The target is the bacterial ribonuclease VapC.

Target sequence: MIALDTNILTRFYTDDPADREARKQRRIAESFMAGQQALFLPKTVALELVWVLRAVYDFSREQVISALDHLLGLAQVRVEDREAVEAALFAYRQGIDFADALHLASSANCAEFVTFDDGFAKRAARLALQPTVRAP

Starting binder sequence: MKSRAELIEEAKRLFRERYASGGDPEINRRYYAVLQELGLDAEFYRREVINGFSEAEFDEAFDELLRAA

The two are predicted to dock like this:
Amino acid sequence: MIALDTNILTRFYTDDPADREARKQRRIAESFMAGQQALFLPKTVALELVWVLRAVYDFSREQVISALDHLLGLAQVRVEDREAVEAALFAYRQGIDFADALHLASSANCAEFVTFDDGFAKRAARLALQPTVRAP
Amino acid sequence: MKSRAELIEEAKRLFRERYASGGDPEINRRYYAVLQELGLDAEFYRREVINGFSEAEFDEAFDELLRAA
Repeated sequence: MIALDTNILTRFYTDDPADREARKQRRIAESFMAGQQALFLPKTVALELVWVLRAVYDFSREQVISALDHLLGLAQVRVEDREAVEAALFAYRQGIDFADALHLASSANCAEFVTFDDGFAKRAARLALQPTVRAP
Repeated sequence: MKSRAELIEEAKRLFRERYASGGDPEINRRYYAVLQELGLDAEFYRREVINGFSEAEFDEAFDELLRAA
């Protein structure tokens, strides 16, 4: 079983037809994704991928959701803390920032999640997310 | 051991269920597992994200695959 760095996944999920090096790297990334080798996805790589796709490649929320739906849907991909990552993606569909959603989903064994972000606390409450999110 | 036509029909059904569920992870995993067995997972991702296919265009894509099967 092998792990793929964020930059491998980025090359797979984006298209830059004018960049010869990006096209070469995409073909390499495709060979790993199409292979029979079991793949490991660290949840920190999933978090970074979302940020890169949004901030560097200007993906919409819908495009990011589609990339993660594909990645999490592949049978050979083992996800670190899959339940938390899938819960984060579900909350992301509902308008929660992915980092916030993943932090919260990774804190399931805690009584509360404390933040200065009132918007996050309100959205989490509206969606009945656990644990309870509050301001200090 | 499902036939290719049966897999395509299952993928089409799961595609609709995926939209109806609002992104249920179990339905999504089943959908991509079927697409992967058909060898279509990467292509359908690219149609959705790179080519901007609508739900109607996916529906027609599934029907076209069924006609070819």

All structures and binding changes here are computed predictions, not experimental observations.

## Mutant 1

With R29Y, Q36N, R46H and I50R in the binder, binding is expected to fall sharply relative to the starting design. No reliable pose emerges. The swaps remove the arginines that pair with target E86 and E30 and shorten the glutamine that hydrogen-bonds to target A75 and Q76. Any of these could contribute.

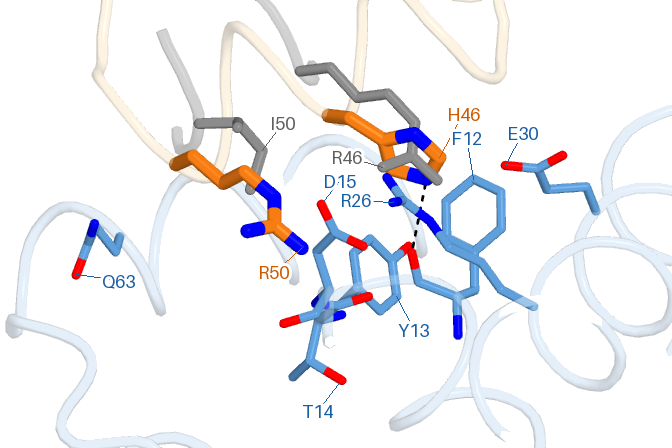
R46H and I50R near target F12, D15, E30 and Q63, with old side chains gray, new ones orange and target residues blue. Here and below, any dashes link polar atoms that lie close in one sampled model; the text follows the consensus of the predictions, so the two can differ.

## Mutant 2

If Y32Q, A42E and L65A are made, binding is likely to be much poorer. The model cannot place the binder with confidence. In binder helix 2, Y32 lies against target D69, H70 and G73, a surface glutamine may cover less well, though the other swaps could also matter.

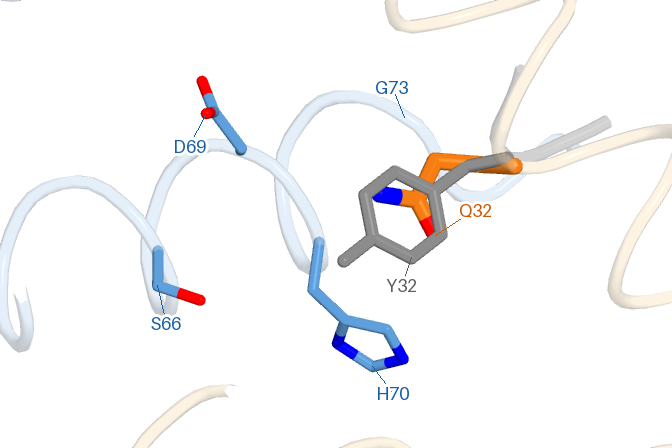
Y32Q beside target S66, D69, H70 and G73.

## Mutant 3

Predicted binding with N28A, E48Q, V49I and I50T worsens greatly, and the pose is uncertain. Alanine cannot reproduce the hydrogen bond from binder N28 to the target's D69 backbone. The other swaps alter the stretch of helix 3 facing target F59, Q63 and S66, so the cause stays open.

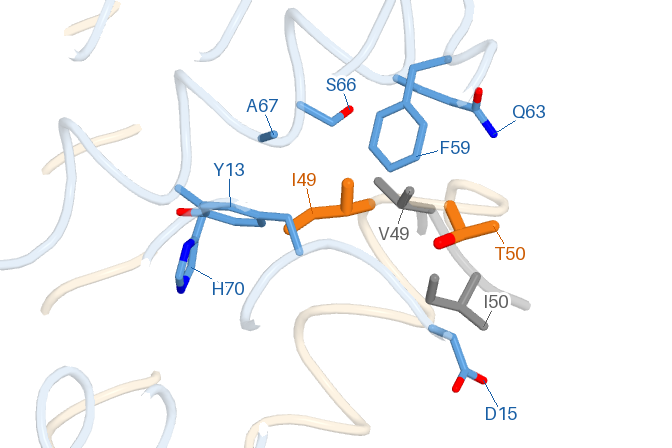
V49I and I50T near target D15, F59, Q63 and S66.

## Mutant 4

The calculations indicate that R18V disfavors complex formation. Binder R18, in helix 1, forms a salt bridge with target D69, whereas the short, uncharged valine makes no lasting contact. Binder V49 gains packing on target S66, apparently too little to compensate.

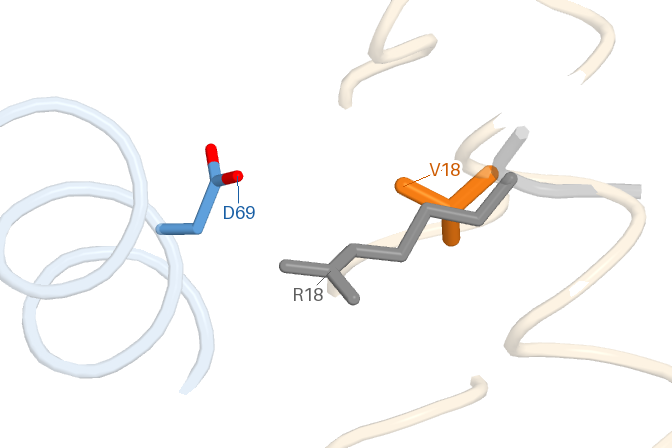
R18V beside target D69.

## Mutant 5

With R18K, D41K and I50F, binding is expected to increase, making this the best design so far. Lysine keeps the salt bridge to target D69. Where binder I50 only grazes target D15, F50 hydrogen-bonds through its backbone to target Q63, and neighboring V49 packs on target S66. These gains may outweigh the loss of binder D41's contacts with target H70 and L74. All three swaps carry forward.

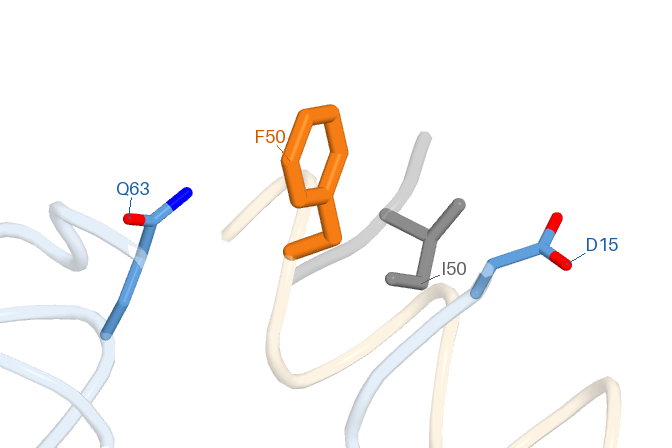
I50F near target D15 and Q63.

## Mutant 6

If Y32W, R47L, N51G and A61K are made, binding is likely to be far poorer than for mutant 5. Only W32 touches the target, keeping H70 and G73 but not D69. Helix 3 contacts shift too: binder Y45 and F50 gain target Y13 and T14, while A42 loses target E30 and V49 loses target Y13 and A67.

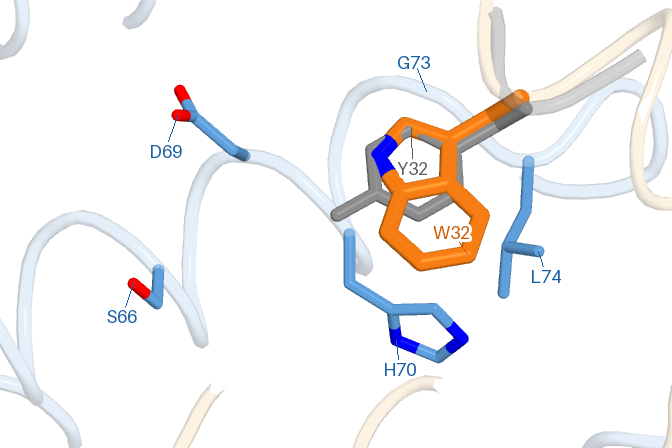
Y32W beside target D69, H70 and G73.

## Mutant 7

Modelled binding with G23R, N28Y, Q36R and Y45V worsens severely, with no dependable pose. Bulkier residues replace binder N28 and Q36, both hydrogen-bonded to the target's backbone, and valine removes the ring resting on target H70. Their separate effects are unknown.

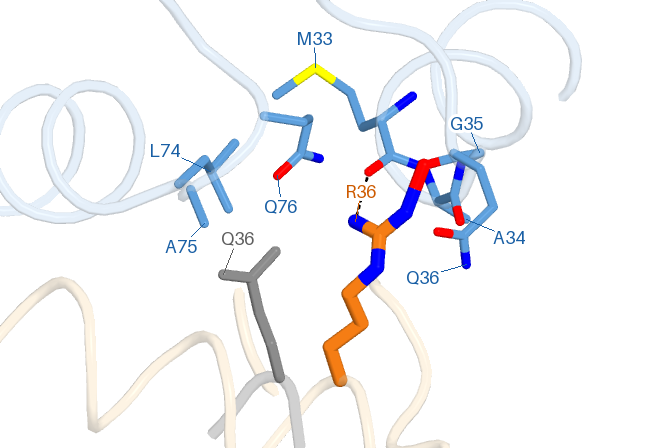
Binder swap Q36R near target M33, L74, A75 and Q76.

## Mutant 8

The calculations indicate that Y32D, A42Y, R46D and F50D strongly disfavor complex formation. The binder's placement is unresolved. Binder R46 pairs with target E30 and hydrogen-bonds to the target's F12 backbone. Aspartate there could repel E30, as one at binder position 32 could repel target D69.

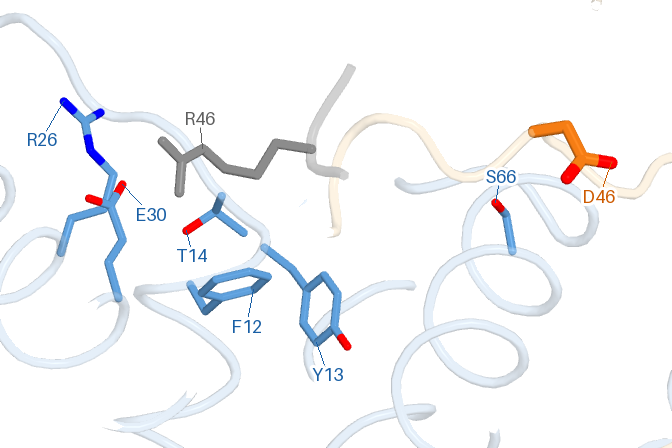
R46D, laid onto the earlier design's pose, near target F12, Y13, R26 and E30.

## Mutant 9

With Y32W alone, binding is expected to drop steeply relative to the best design so far. The larger ring still meets target H70 and G73 but leaves D69. Tryptophan is thus enough for a large predicted loss in this background, although the missing contact need not be the cause.

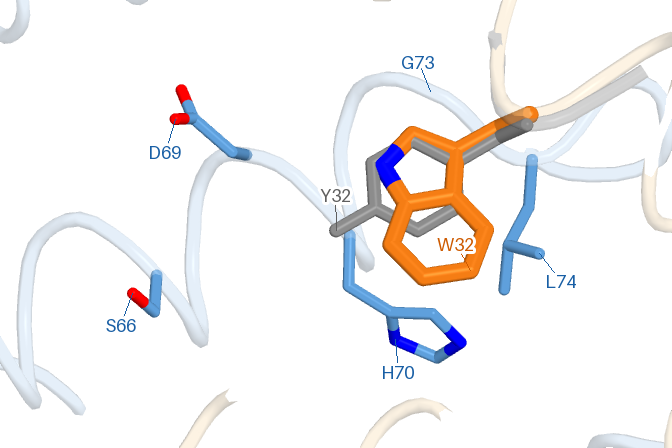
Y32W with target S66, D69, H70, G73 and L74.

## Mutant 10

If F15L is made, binding is likely to be better, and this becomes the best design so far. Neither side chain at this helix 1 position has a lasting target contact. Binder R46 gains packing on target E30, so the smaller residue may act indirectly, through how the binder's helices settle.

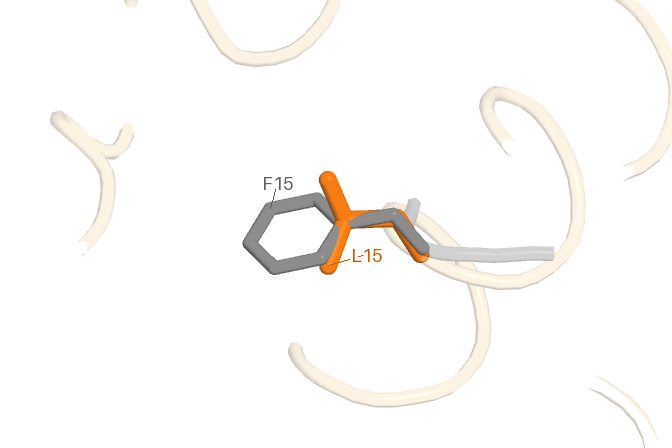
F15L, with no target residue close enough to draw.

## Mutant 11

Predicted binding with Y32L, V49A and F50P worsens greatly, leaving no trustworthy pose. Alanine offers less surface to target Y13, Q63, S66 and A67 than binder V49 does. Proline removes the ring on target F59 and may distort helix 3, while leucine replaces the ring on target H70.

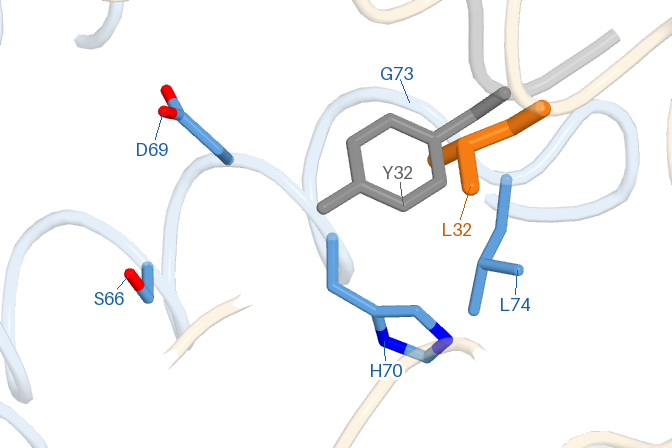
Y32L beside target D69, H70 and G73.

## Mutant 12

The calculations indicate that Y32W, now alongside L15, strongly disfavors complex formation. This time tryptophan keeps tyrosine's packing on target D69, H70 and G73 and adds a hydrogen bond to the D69 backbone. Binder G22 and Y45 also gain contacts with target R93 and F12, respectively. The contacts do not explain the loss.

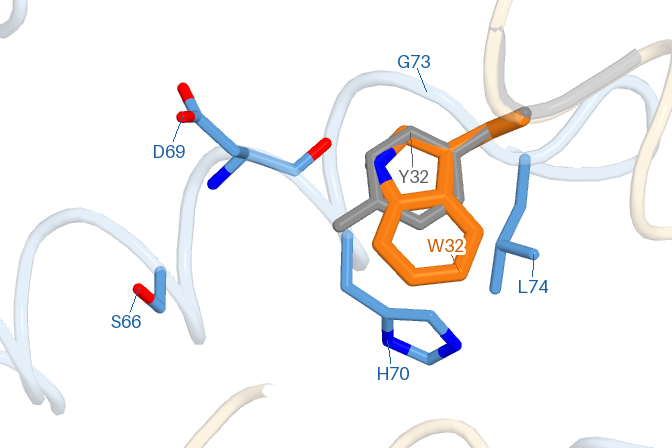
Y32W near target D69, H70, G73 and L74.

## Mutant 13

With P25A, V49L and F50I, binding is expected to decrease greatly. Binder A25 still touches target E86, and L49 trades target Q63 for H70. Binder I50 keeps the backbone hydrogen bond to Q63 but loses the ring's packing on target F59. A poorer fit at this end of helix 3 is plausible but untested on its own.

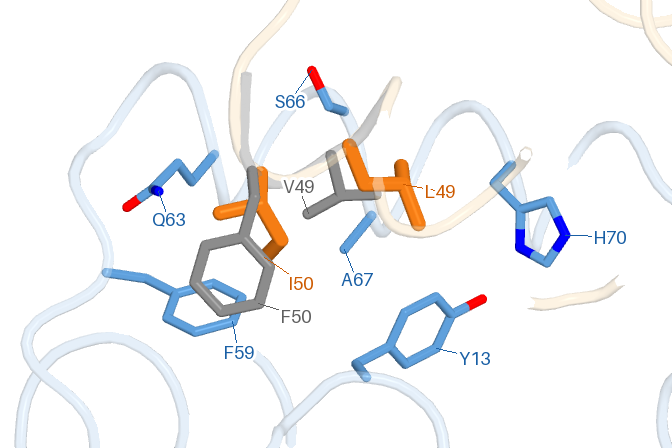
V49L and F50I near target F59, Q63, S66 and H70.

## Mutant 14

If Q36M is made, binding is likely to be poorer. Binder Q36 packs on target L74 and hydrogen-bonds to target Q76 and the A75 backbone, while methionine only brushes this loop. It has similar reach but lacks the amide, suggesting that the hydrogen bonds matter.

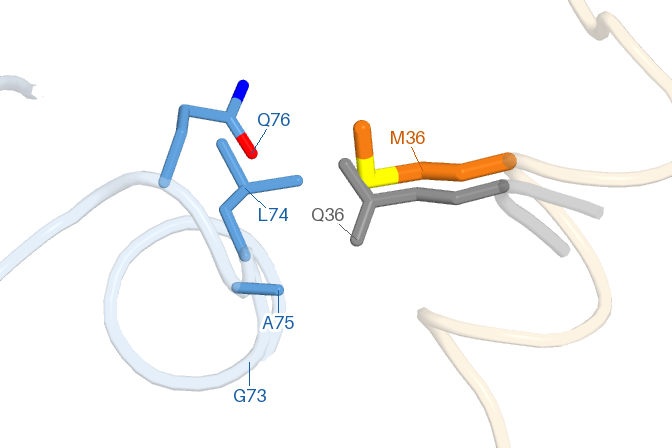
Q36M beside target L74, A75 and Q76.

## Mutant 15

Computed binding with S21L, R29H and Q36L worsens sharply, and no clear pose is found. Leucine, like methionine, cannot make binder Q36's hydrogen bonds. Histidine, shorter and mostly neutral, may ease binder R29's repulsion with target R82 but probably sacrifices its salt bridge to target E86.

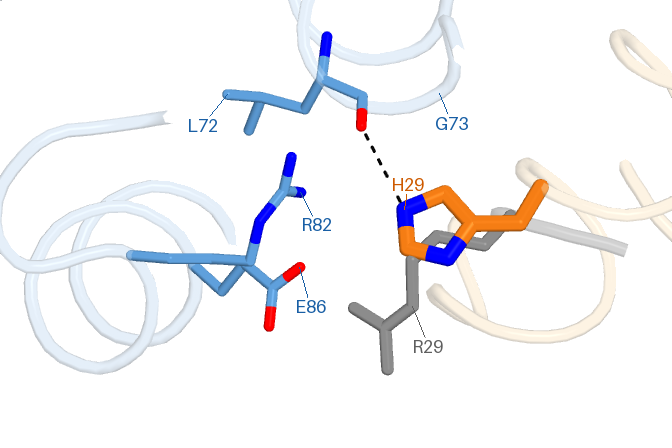
R29H near target R82 and E86.

## Mutant 16

The calculations indicate that E48D strongly disfavors complex formation. Binder E48 only skims target S66 in the best design so far, and the shorter aspartate loses touch altogether, while binder G22 gains a backbone hydrogen bond to target R93. Reach may matter, but so faint a contact hardly explains so large a drop.

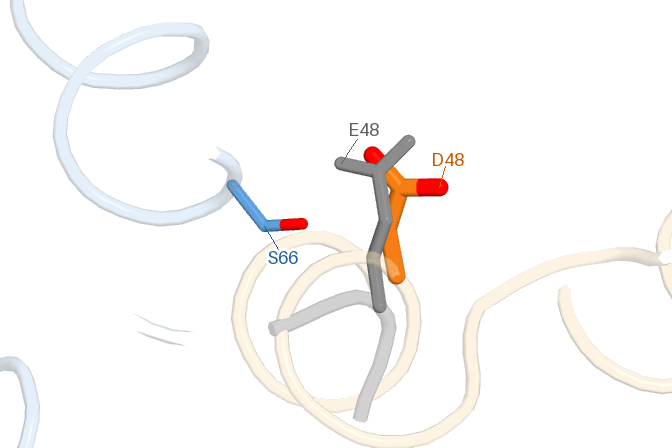
E48D beside target S66.

## Mutant 17

With E9R, Y32W, K41D and R47L, binding is expected to increase, and all four swaps enter the best design so far. Binder R9 and L47 stay clear of the target, and W32 covers target D69, H70 and G73. The restored D41 hydrogen-bonds to H70, while binder Y45 gains a hydrogen bond to the target's Y13 backbone and packs on Y13 and S66. Some packing on target L74 and E30 is lost. D41 may help accommodate tryptophan, since both touch H70, but no mutant isolates this.

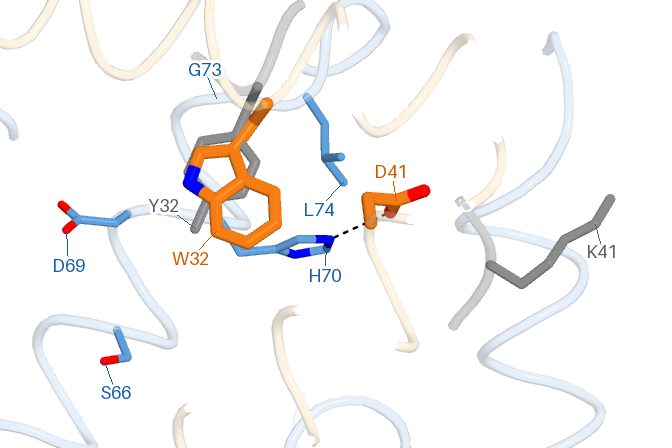
Y32W and K41D near target D69, H70, G73 and L74.

## Mutant 18

If F44I is made, binding is likely to be comparable. Neither residue at this helix 3 position makes lasting contact with the target, which may explain the tolerance. The swap is not kept.

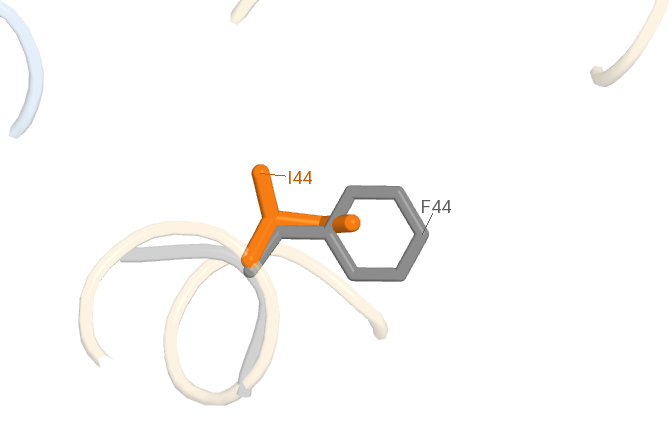
F44I, with no target residue near enough to draw.

## What the target wants

The best design overall is mutant 17, with a confidently modelled interface and much better predicted binding than the start. It carries E9R, F15L, R18K, Y32W, R47L and I50F.

Final binder sequence: MKSRAELIREAKRLLREKYASGGDPEINRRYWAVLQELGLDAEFYRLEVFNGFSEAEFDEAFDELLRAA

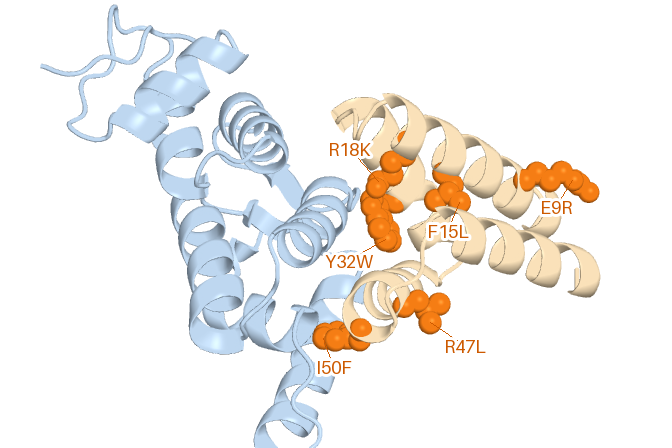
The final complex, with the target pale blue, the binder pale orange and side chains that differ from the start as orange spheres.

The predictions favor a long, positive side chain at binder position 18 for target D69, glutamine at 36 for target A75 and Q76, and glutamate over aspartate at 48 beside target S66. Leucine is favored over phenylalanine at 15, away from the interface.

Position 32 appears to need an aromatic ring against target D69, H70 and G73. Tyrosine is the safer choice, since tryptophan is favored only in the combination that includes D41 and R9.

Evidence elsewhere comes from grouped swaps and is less certain. It favors binder R29 and R46 for target E86 and E30, N28 for the target's D69 backbone, Y45 across target Y13, S66, A67 and H70, and the hydrophobic pair V49 and F50 by target F59.

The predictions argue against nonpolar residues at binder positions 18 and 36, shortening E48 and, more tentatively, acids at 32 or 46. Extra modelled contacts alone do not guarantee a better predicted binder.